# A two-helix minibinder against a SIS domain protein

An arginine stands out on one helix of the target, a SIS domain-containing protein from a Chloroflexota bacterium. It lies where the two helices of a 63-residue minibinder bring nonpolar and charged side chains together. All structures and binding outcomes here come from computation, and none has been measured.

Target: MKSVQEYIKAQKQLLDQLQLTPVDQVIARLERARVEGQRVFLFGNGGSAATASHFACDLGKGTIQPDRPRIQVMSLADNVAMLTAYANDHGFDTVFADQLITYGRPGDIAIAFTASGNSPNVVRAVETAERQGLVTIAFTGFDGGKVKDRVELNVHVPVDSFALAEDAHLILTHAICEMMKLPHEPH

Starting binder: GMSPRQRFLLELLLGVLYAYADFYEAMLEEAIEDGDDPEDIEYIRRDIEFYEREIEDVERKLA

In silico complex, binder last:
Amino acid sequence: MKSVQEYIKAQKQLLDQLQLTPVDQVIARLERARVEGQRVFLFGNGGSAATASHFACDLGKGTIQPDRPRIQVMSLADNVAMLTAYANDHGFDTVFADQLITYGRPGDIAIAFTASGNSPNVVRAVETAERQGLVTIAFTGFDGGKVKDRVELNVHVPVDSFALAEDAHLILTHAICEMMKLPHEPH
Amino acid sequence: GMSPRQRFLLELLLGVLYAYADFYEAMLEEAIEDGDDPEDIEYIRRDIEFYEREIEDVERKLA
Repeated sequence: MKSVQEYIKAQKQLLDQLQLTPVDQVIARLERARVEGQRVFLFGNGGSAATASHFACDLGKGTIQPDRPRIQVMSLADNVAMLTAYANDHGFDTVFADQLITYGRPGDIAIAFTASGNSPNVVRAVETAERQGLVTIAFTGFDGGKVKDRVELNVHVPVDSFALAEDAHLILTHAICEMMKLPHEPH
Repeated sequence: GMSPRQRFLLELLLGVLYAYADFYEAMLEEAIEDGDDPEDIEYIRRDIEFYEREIEDVERKLA
């Protein structure tokens, strides 16, 4: 990457090539969670922790509609006291998984944001969510890493760049929230 | 039993699920007519199956 123009061009090409069908499936699962009162847990590291916090705000507040249940969502990256306690006492690999053990129940949704797909604390959290009967979703980059074969839904951004993958993840989470603001009609 | 509000909310959810199923069914019909790659056609079929399974489960709750 030699210029901002090259970066923007690469991002446009990436977005044009994305497989969007998994995004629609994520929307369907989130709308079901709204109706059935299931909880949504988001997690990731670094920029993906910021994405998790941002998406939690957009889902929890930004999709409020009259006469519709609110989405019960939280980012597991937001409580620094909890993160440091688990990291210090149980190991950094446990910081998301241990929270899922406490809060997650069968039918709840776990969403990982992980460009590499290989971070040990994300992999362990996905494995934990699967064992507890949660619906598992990942937003991935690169080749999807270990996570791609463990989740029920993989929103895959096929690019060997943390920046491009994380930008695409945020674009897609905004798109999800925009679709979930639309009015619905009974069948 | 199910409350009238919960029934209404499940019917809204069915509206969403049927809209996605209809969209992908139309996409499937177009892909077959256009002679698209068989592997791409199979992906569309699997997407439709996802929504059909969700619809069946919700309809079972409403029955």

Each mutant is built on the working design, the best binder so far, and compared with it. Mutations are always in the binder.

## Around target Asp24 and Gln25

Weaker or stronger: the binder with histidine in place of Tyr24? This first-helix tyrosine rests against target Thr21 and Asp24 and hydrogen-bonds to the aspartate.

Prediction: Weaker. Histidine keeps the hydrogen bond and the Thr21 contact but no longer packs against the aspartate. The smaller ring probably covers this patch less well.

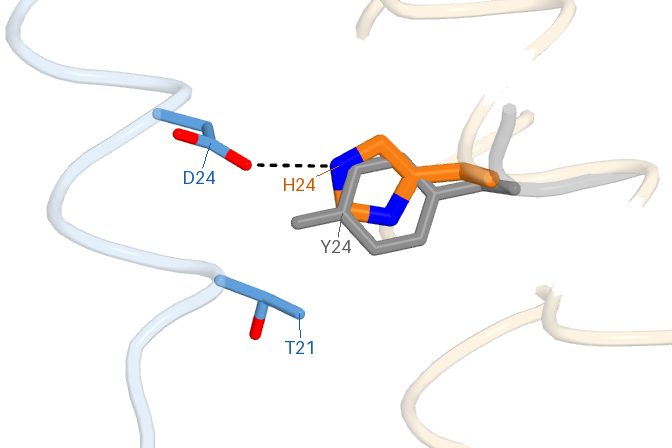
Histidine in place of Tyr24 near target Thr21 and Asp24, with the old side chain gray, the new one orange and target residues blue. Here and below, any dashes link polar atoms that lie close in one sampled model; only those that persist from model to model count as bonds in the text.

Should I expect phenylalanine in place of Tyr51 to leave binding intact, or change it? From the second helix, the tyrosine hydrogen-bonds to the backbone of target Gln25.

Prediction: Change it, for the better. The ring now lies against target Asp24 and Gln25, suggesting that it settles better without a hydroxyl to accommodate. This mutant becomes the working design.

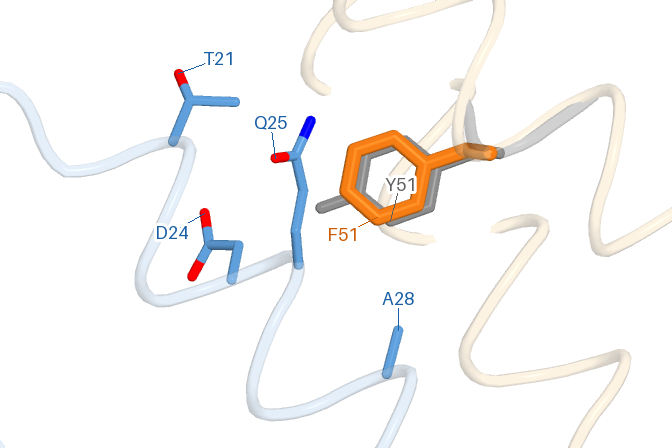
Phenylalanine in place of Tyr51, with target Asp24, Gln25 and Ala28.

Should threonine in place of Leu14, with tyrosine in place of Phe50, go into the affinity-maturation round? The leucine touches target His187, and the phenylalanine lies on target Gln25 and Arg29.

Prediction: No; the pair seems to undermine binding severely. Threonine hardly reaches His187, while tyrosine trades packing on Arg29 for a hydrogen bond to it and a contact with target Leu153. Lost packing at either position could be responsible.

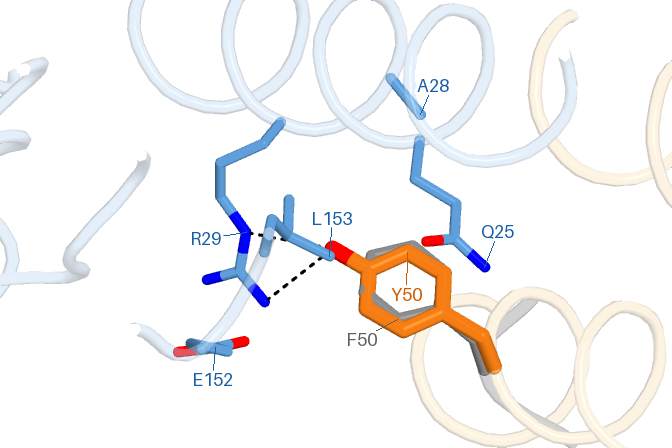
Tyrosine in place of Phe50, with target Gln25, Arg29 and Leu153.

## The target helix from Thr21 to Glu36

True or false: tyrosine in place of Gln6, with tryptophan in place of Phe8, would cost the binder some binding. The glutamine hydrogen-bonds to the backbone of target Val35, and the phenylalanine only grazes target Pro186.

Prediction: False; it gains binding. Tyr6 covers target Val35 and Glu36 and hydrogen-bonds to the glutamate, while Trp8 reaches target Asp67. Either larger ring may help by burying more surface, and both join the working design.

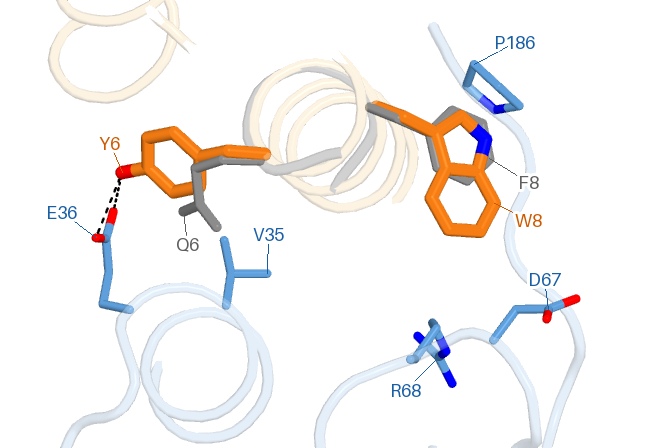
Tyrosine in place of Gln6 and tryptophan in place of Phe8, with target Val35, Glu36, Asp67 and Pro186.

Weaker or stronger: the binder with tyrosine in place of Leu10 and histidine in place of Tyr24? The leucine sits on target Val35, and the tyrosine on target Thr21 and Asp24.

Prediction: Much weaker. His24 stays on its patch but loses the hydrogen bond to Asp24. Tyr10 takes over the contacts of binder Tyr6 with target Val35 and Glu36, so the rings appear to compete, perhaps adding to the cost of histidine.

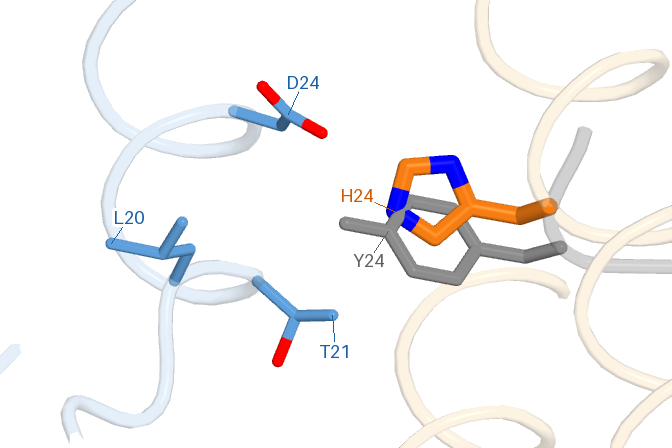
Histidine in place of Tyr24, with target Leu20, Thr21 and Asp24.

Should I expect tyrosine in place of Leu10, with alanine in place of Asp47, to preserve binding or change it? The leucine touches target Val35; the aspartate touches and hydrogen-bonds to target Thr21.

Prediction: Leave it about intact. Tyr10 again displaces binder Tyr6. Alanine gives up the hydrogen bond, but binder Tyr43 reaches target Gln19 and Thr21, and binder Phe51 reaches target Ala28. Gains and losses may cancel, and the working design stays unchanged.

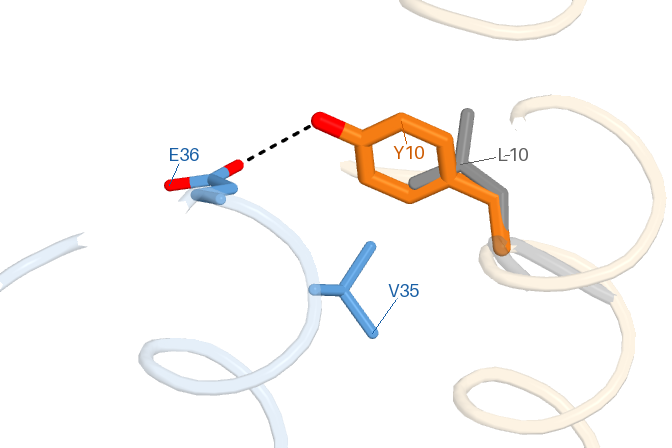
Tyrosine in place of Leu10, with target Val35 and Glu36.

Should isoleucine in place of Leu17, with lysine in place of Asp57, go forward for affinity maturation? The leucine just brushes target Ala28, and the aspartate forms a salt bridge with target Arg32.

Prediction: No; binding seems far poorer. The mutant has no reliable modelled placement, so its contacts are unknown. Lysine could repel Arg32, or the branched isoleucine could disturb the binder's helix.

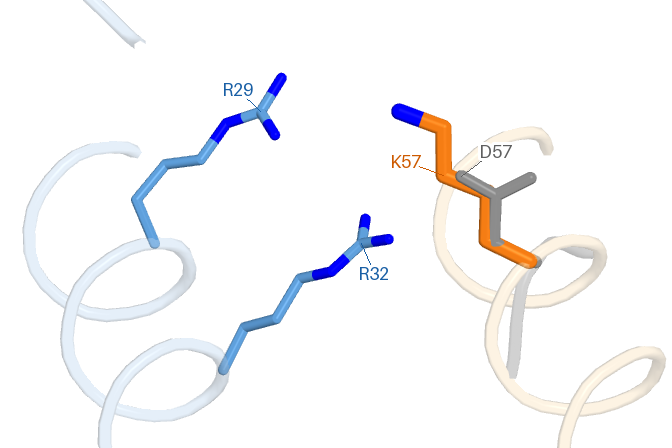
Lysine in place of Asp57 near target Arg29 and Arg32, with the mutant laid onto the earlier design's pose.

## The target's loops and the neighbouring helix

True or false: tryptophan in place of Tyr18, with tyrosine in place of Phe51, would cost binding. Tyr18 leans on target His187, and Phe51 on target Asp24 and Gln25.

Prediction: True, some binding is lost. Tryptophan keeps the His187 contact, while Tyr51 exchanges packing for its former backbone hydrogen bond. Undoing the earlier gain could explain the result, leaving tryptophan's effect unclear.

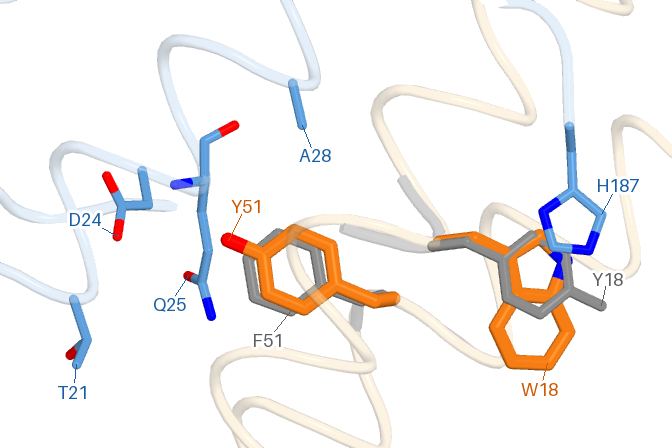
Tyrosine in place of Phe51 and tryptophan in place of Tyr18, with target Asp24, Gln25 and His187.

Weaker or stronger: the binder with phenylalanine in place of Leu13 and histidine in place of Tyr20? The leucine nestles among target Glu31, Arg32 and Val35; the tyrosine covers target Asp24 and Ile27.

Prediction: Far weaker. Phe13 keeps the leucine's partners and adds target Ala28, but His20 loses Ile27. Crowding by the former or lost nonpolar contact at the latter may be the cause.

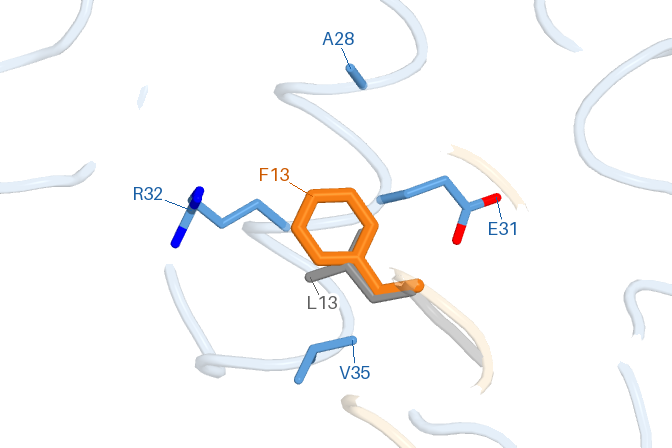
Phenylalanine in place of Leu13, with target Ala28, Glu31, Arg32 and Val35.

Should I expect aspartate in place of Leu9, with alanine in place of Asp47, to leave binding alone or change it? Leu9 touches target Val35 and Pro69, and Asp47 hydrogen-bonds to target Thr21.

Prediction: Change it, for the better. Asp9 retains the leucine's contacts and forms a salt bridge with target Arg68, while binder Trp8 shifts to target Pro186. Ala47 scarcely meets the target, but binder Tyr43 and Phe51 again reach target Thr21 and Ala28, respectively. Both charge pairing and closer packing may contribute, and both mutations enter the working design.

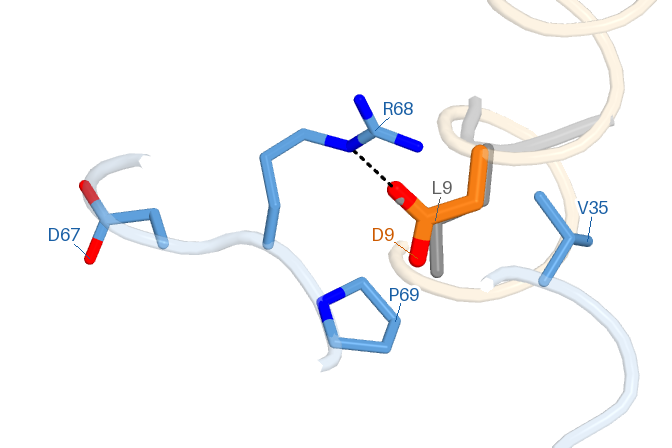
Aspartate in place of Leu9, with target Val35, Arg68 and Pro69.

Should tyrosine in place of Leu10, with alanine in place of Gly15, enter affinity maturation? The leucine rests on target Val35, and the glycine skims the target's tail from Glu185 to His187.

Prediction: No; binding seems to suffer greatly. Tyr10 takes target Glu36 from binder Tyr6, and Ala15 presses on target Pro186 and His187. Since Tyr10 is tolerated in one earlier pairing, crowding by the new methyl group is plausible, though unproven.

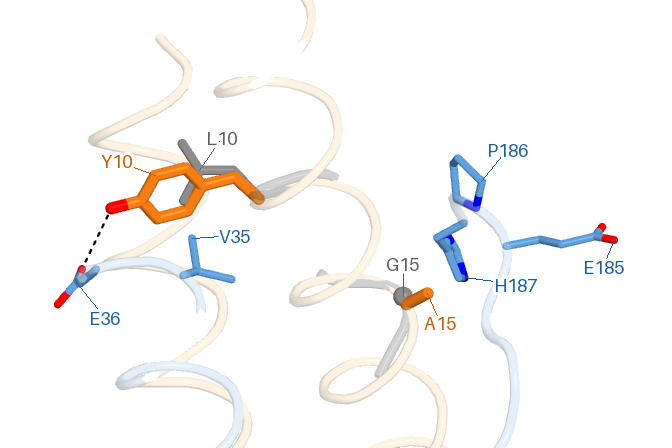
Tyrosine in place of Leu10 and alanine in place of Gly15, with target Val35, Glu36, Pro186 and His187.

True or false: arginine in place of Leu12, with histidine in place of Tyr24, would cost binding. The leucine packs against target Arg68 and His184 through Pro186; the tyrosine hydrogen-bonds to target Thr21 and Asp24.

Prediction: True, binding drops. Arg12 hydrogen-bonds to the His184 backbone but brings positive charge near Arg68, whose salt bridge with binder Asp9 disappears. His24 loses its hydrogen bond to Asp24. Histidine is unfavorable alone, so arginine's share is uncertain.

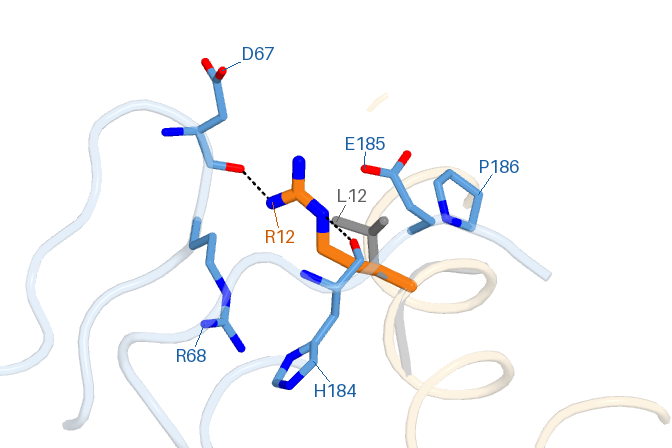
Arginine in place of Leu12, with target Arg68, His184 and Pro186.

## The flanks of the site

Weaker or stronger: the binder with arginine in place of Phe50? The ring lies across target Gln25 and Arg29.

Prediction: Much weaker. Arginine leaves Arg29, touches target Leu153 and forms a salt bridge with target Glu152. Like the earlier tyrosine, it gives up packing on Arg29, which a new polar bond apparently cannot replace.

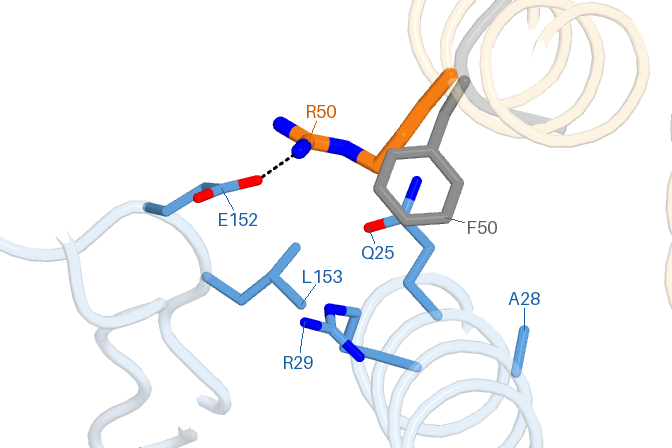
Arginine in place of Phe50, with target Gln25, Arg29, Glu152 and Leu153.

Should I expect phenylalanine in place of Leu10, with tyrosine in place of Leu12, to preserve binding or change it? Leu10 touches target Val35, and Leu12 sits between target Arg68 and the tail.

Prediction: Change it, much for the worse. Phe10 pushes binder Tyr6 off target Val35 and Glu36. Tyr12 hydrogen-bonds to the backbone of target His184 but loses Glu185 and Pro186. Either ring may be too bulky here.

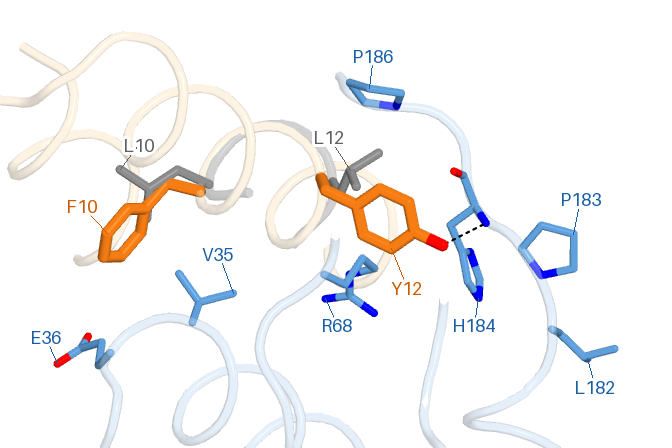
Tyrosine in place of Leu12 and phenylalanine in place of Leu10, with target Val35, Glu36, Arg68 and His184.

Should leucine in place of Val16 go into the affinity-maturation round? The valine touches target His184.

Prediction: Optional; binding seems essentially unaffected. Leucine contacts target Glu31 instead, apparently an even exchange. The working design keeps valine.

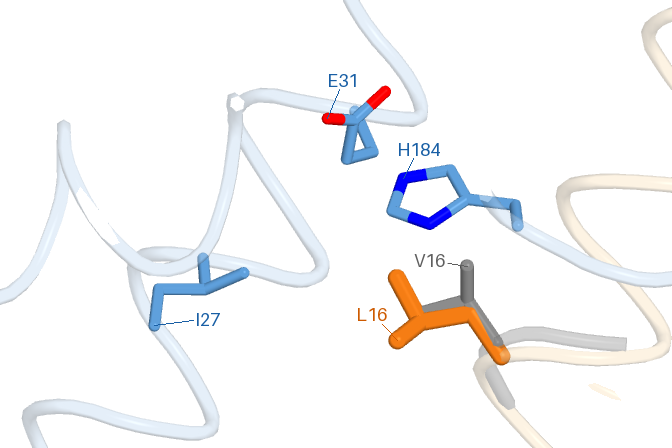
Leucine in place of Val16, with target Glu31 and His184.

True or false: methionine in place of Tyr43 would cost binding. This second-helix tyrosine rests on target Thr21.

Prediction: False; binding is retained at about the same level. Methionine moves to target Gln19, suggesting that this edge accepts different contacts. The working design keeps tyrosine.

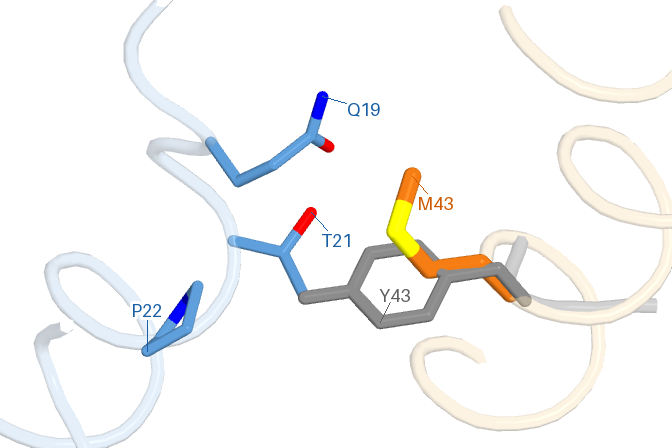
Methionine in place of Tyr43, with target Gln19, Thr21 and Pro22.

## What this target wants

The best design carries Tyr6, Trp8, Asp9, Ala47 and Phe51. It is predicted to bind far better than the start, with a confidently modelled interface.

Final binder: GMSPRYRWDLELLLGVLYAYADFYEAMLEEAIEDGDDPEDIEYIRRAIEFFEREIEDVERKLA

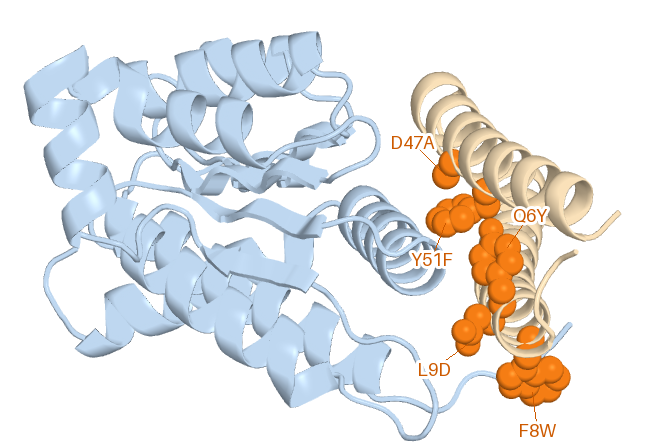
The whole final complex, with the target pale blue, the binder pale orange and side chains that differ from the start as orange spheres.

The predictions favor aromatic cover along the target's helix. The clearest evidence, from single mutations, supports binder Tyr24 on target Thr21 and Asp24, Phe50 on target Gln25 and Arg29, and Phe51 on target Asp24, Gln25 and Ala28.

Paired mutations give less certain support to binder Tyr6 at target Glu36, Trp8 by the tail, an acid at position 9 facing target Arg68, and a small residue at 47. They also favor keeping the binder's leucines at 10, 12, 13 and 14, along with Gly15 and Tyr20. Binder Glu54 pairs with target Arg29 and Arg32, and Lys61 with target Glu36, though neither is tested. Positions 16 and 43 tolerate the nonpolar alternatives tried.

The predictions argue against histidine at binder position 24 and against trading ring packing for polar bonds at 50 or 51. More tentatively, they discourage a ring at 10 that competes with Tyr6, and added positive charge beside target Arg32 or Arg68.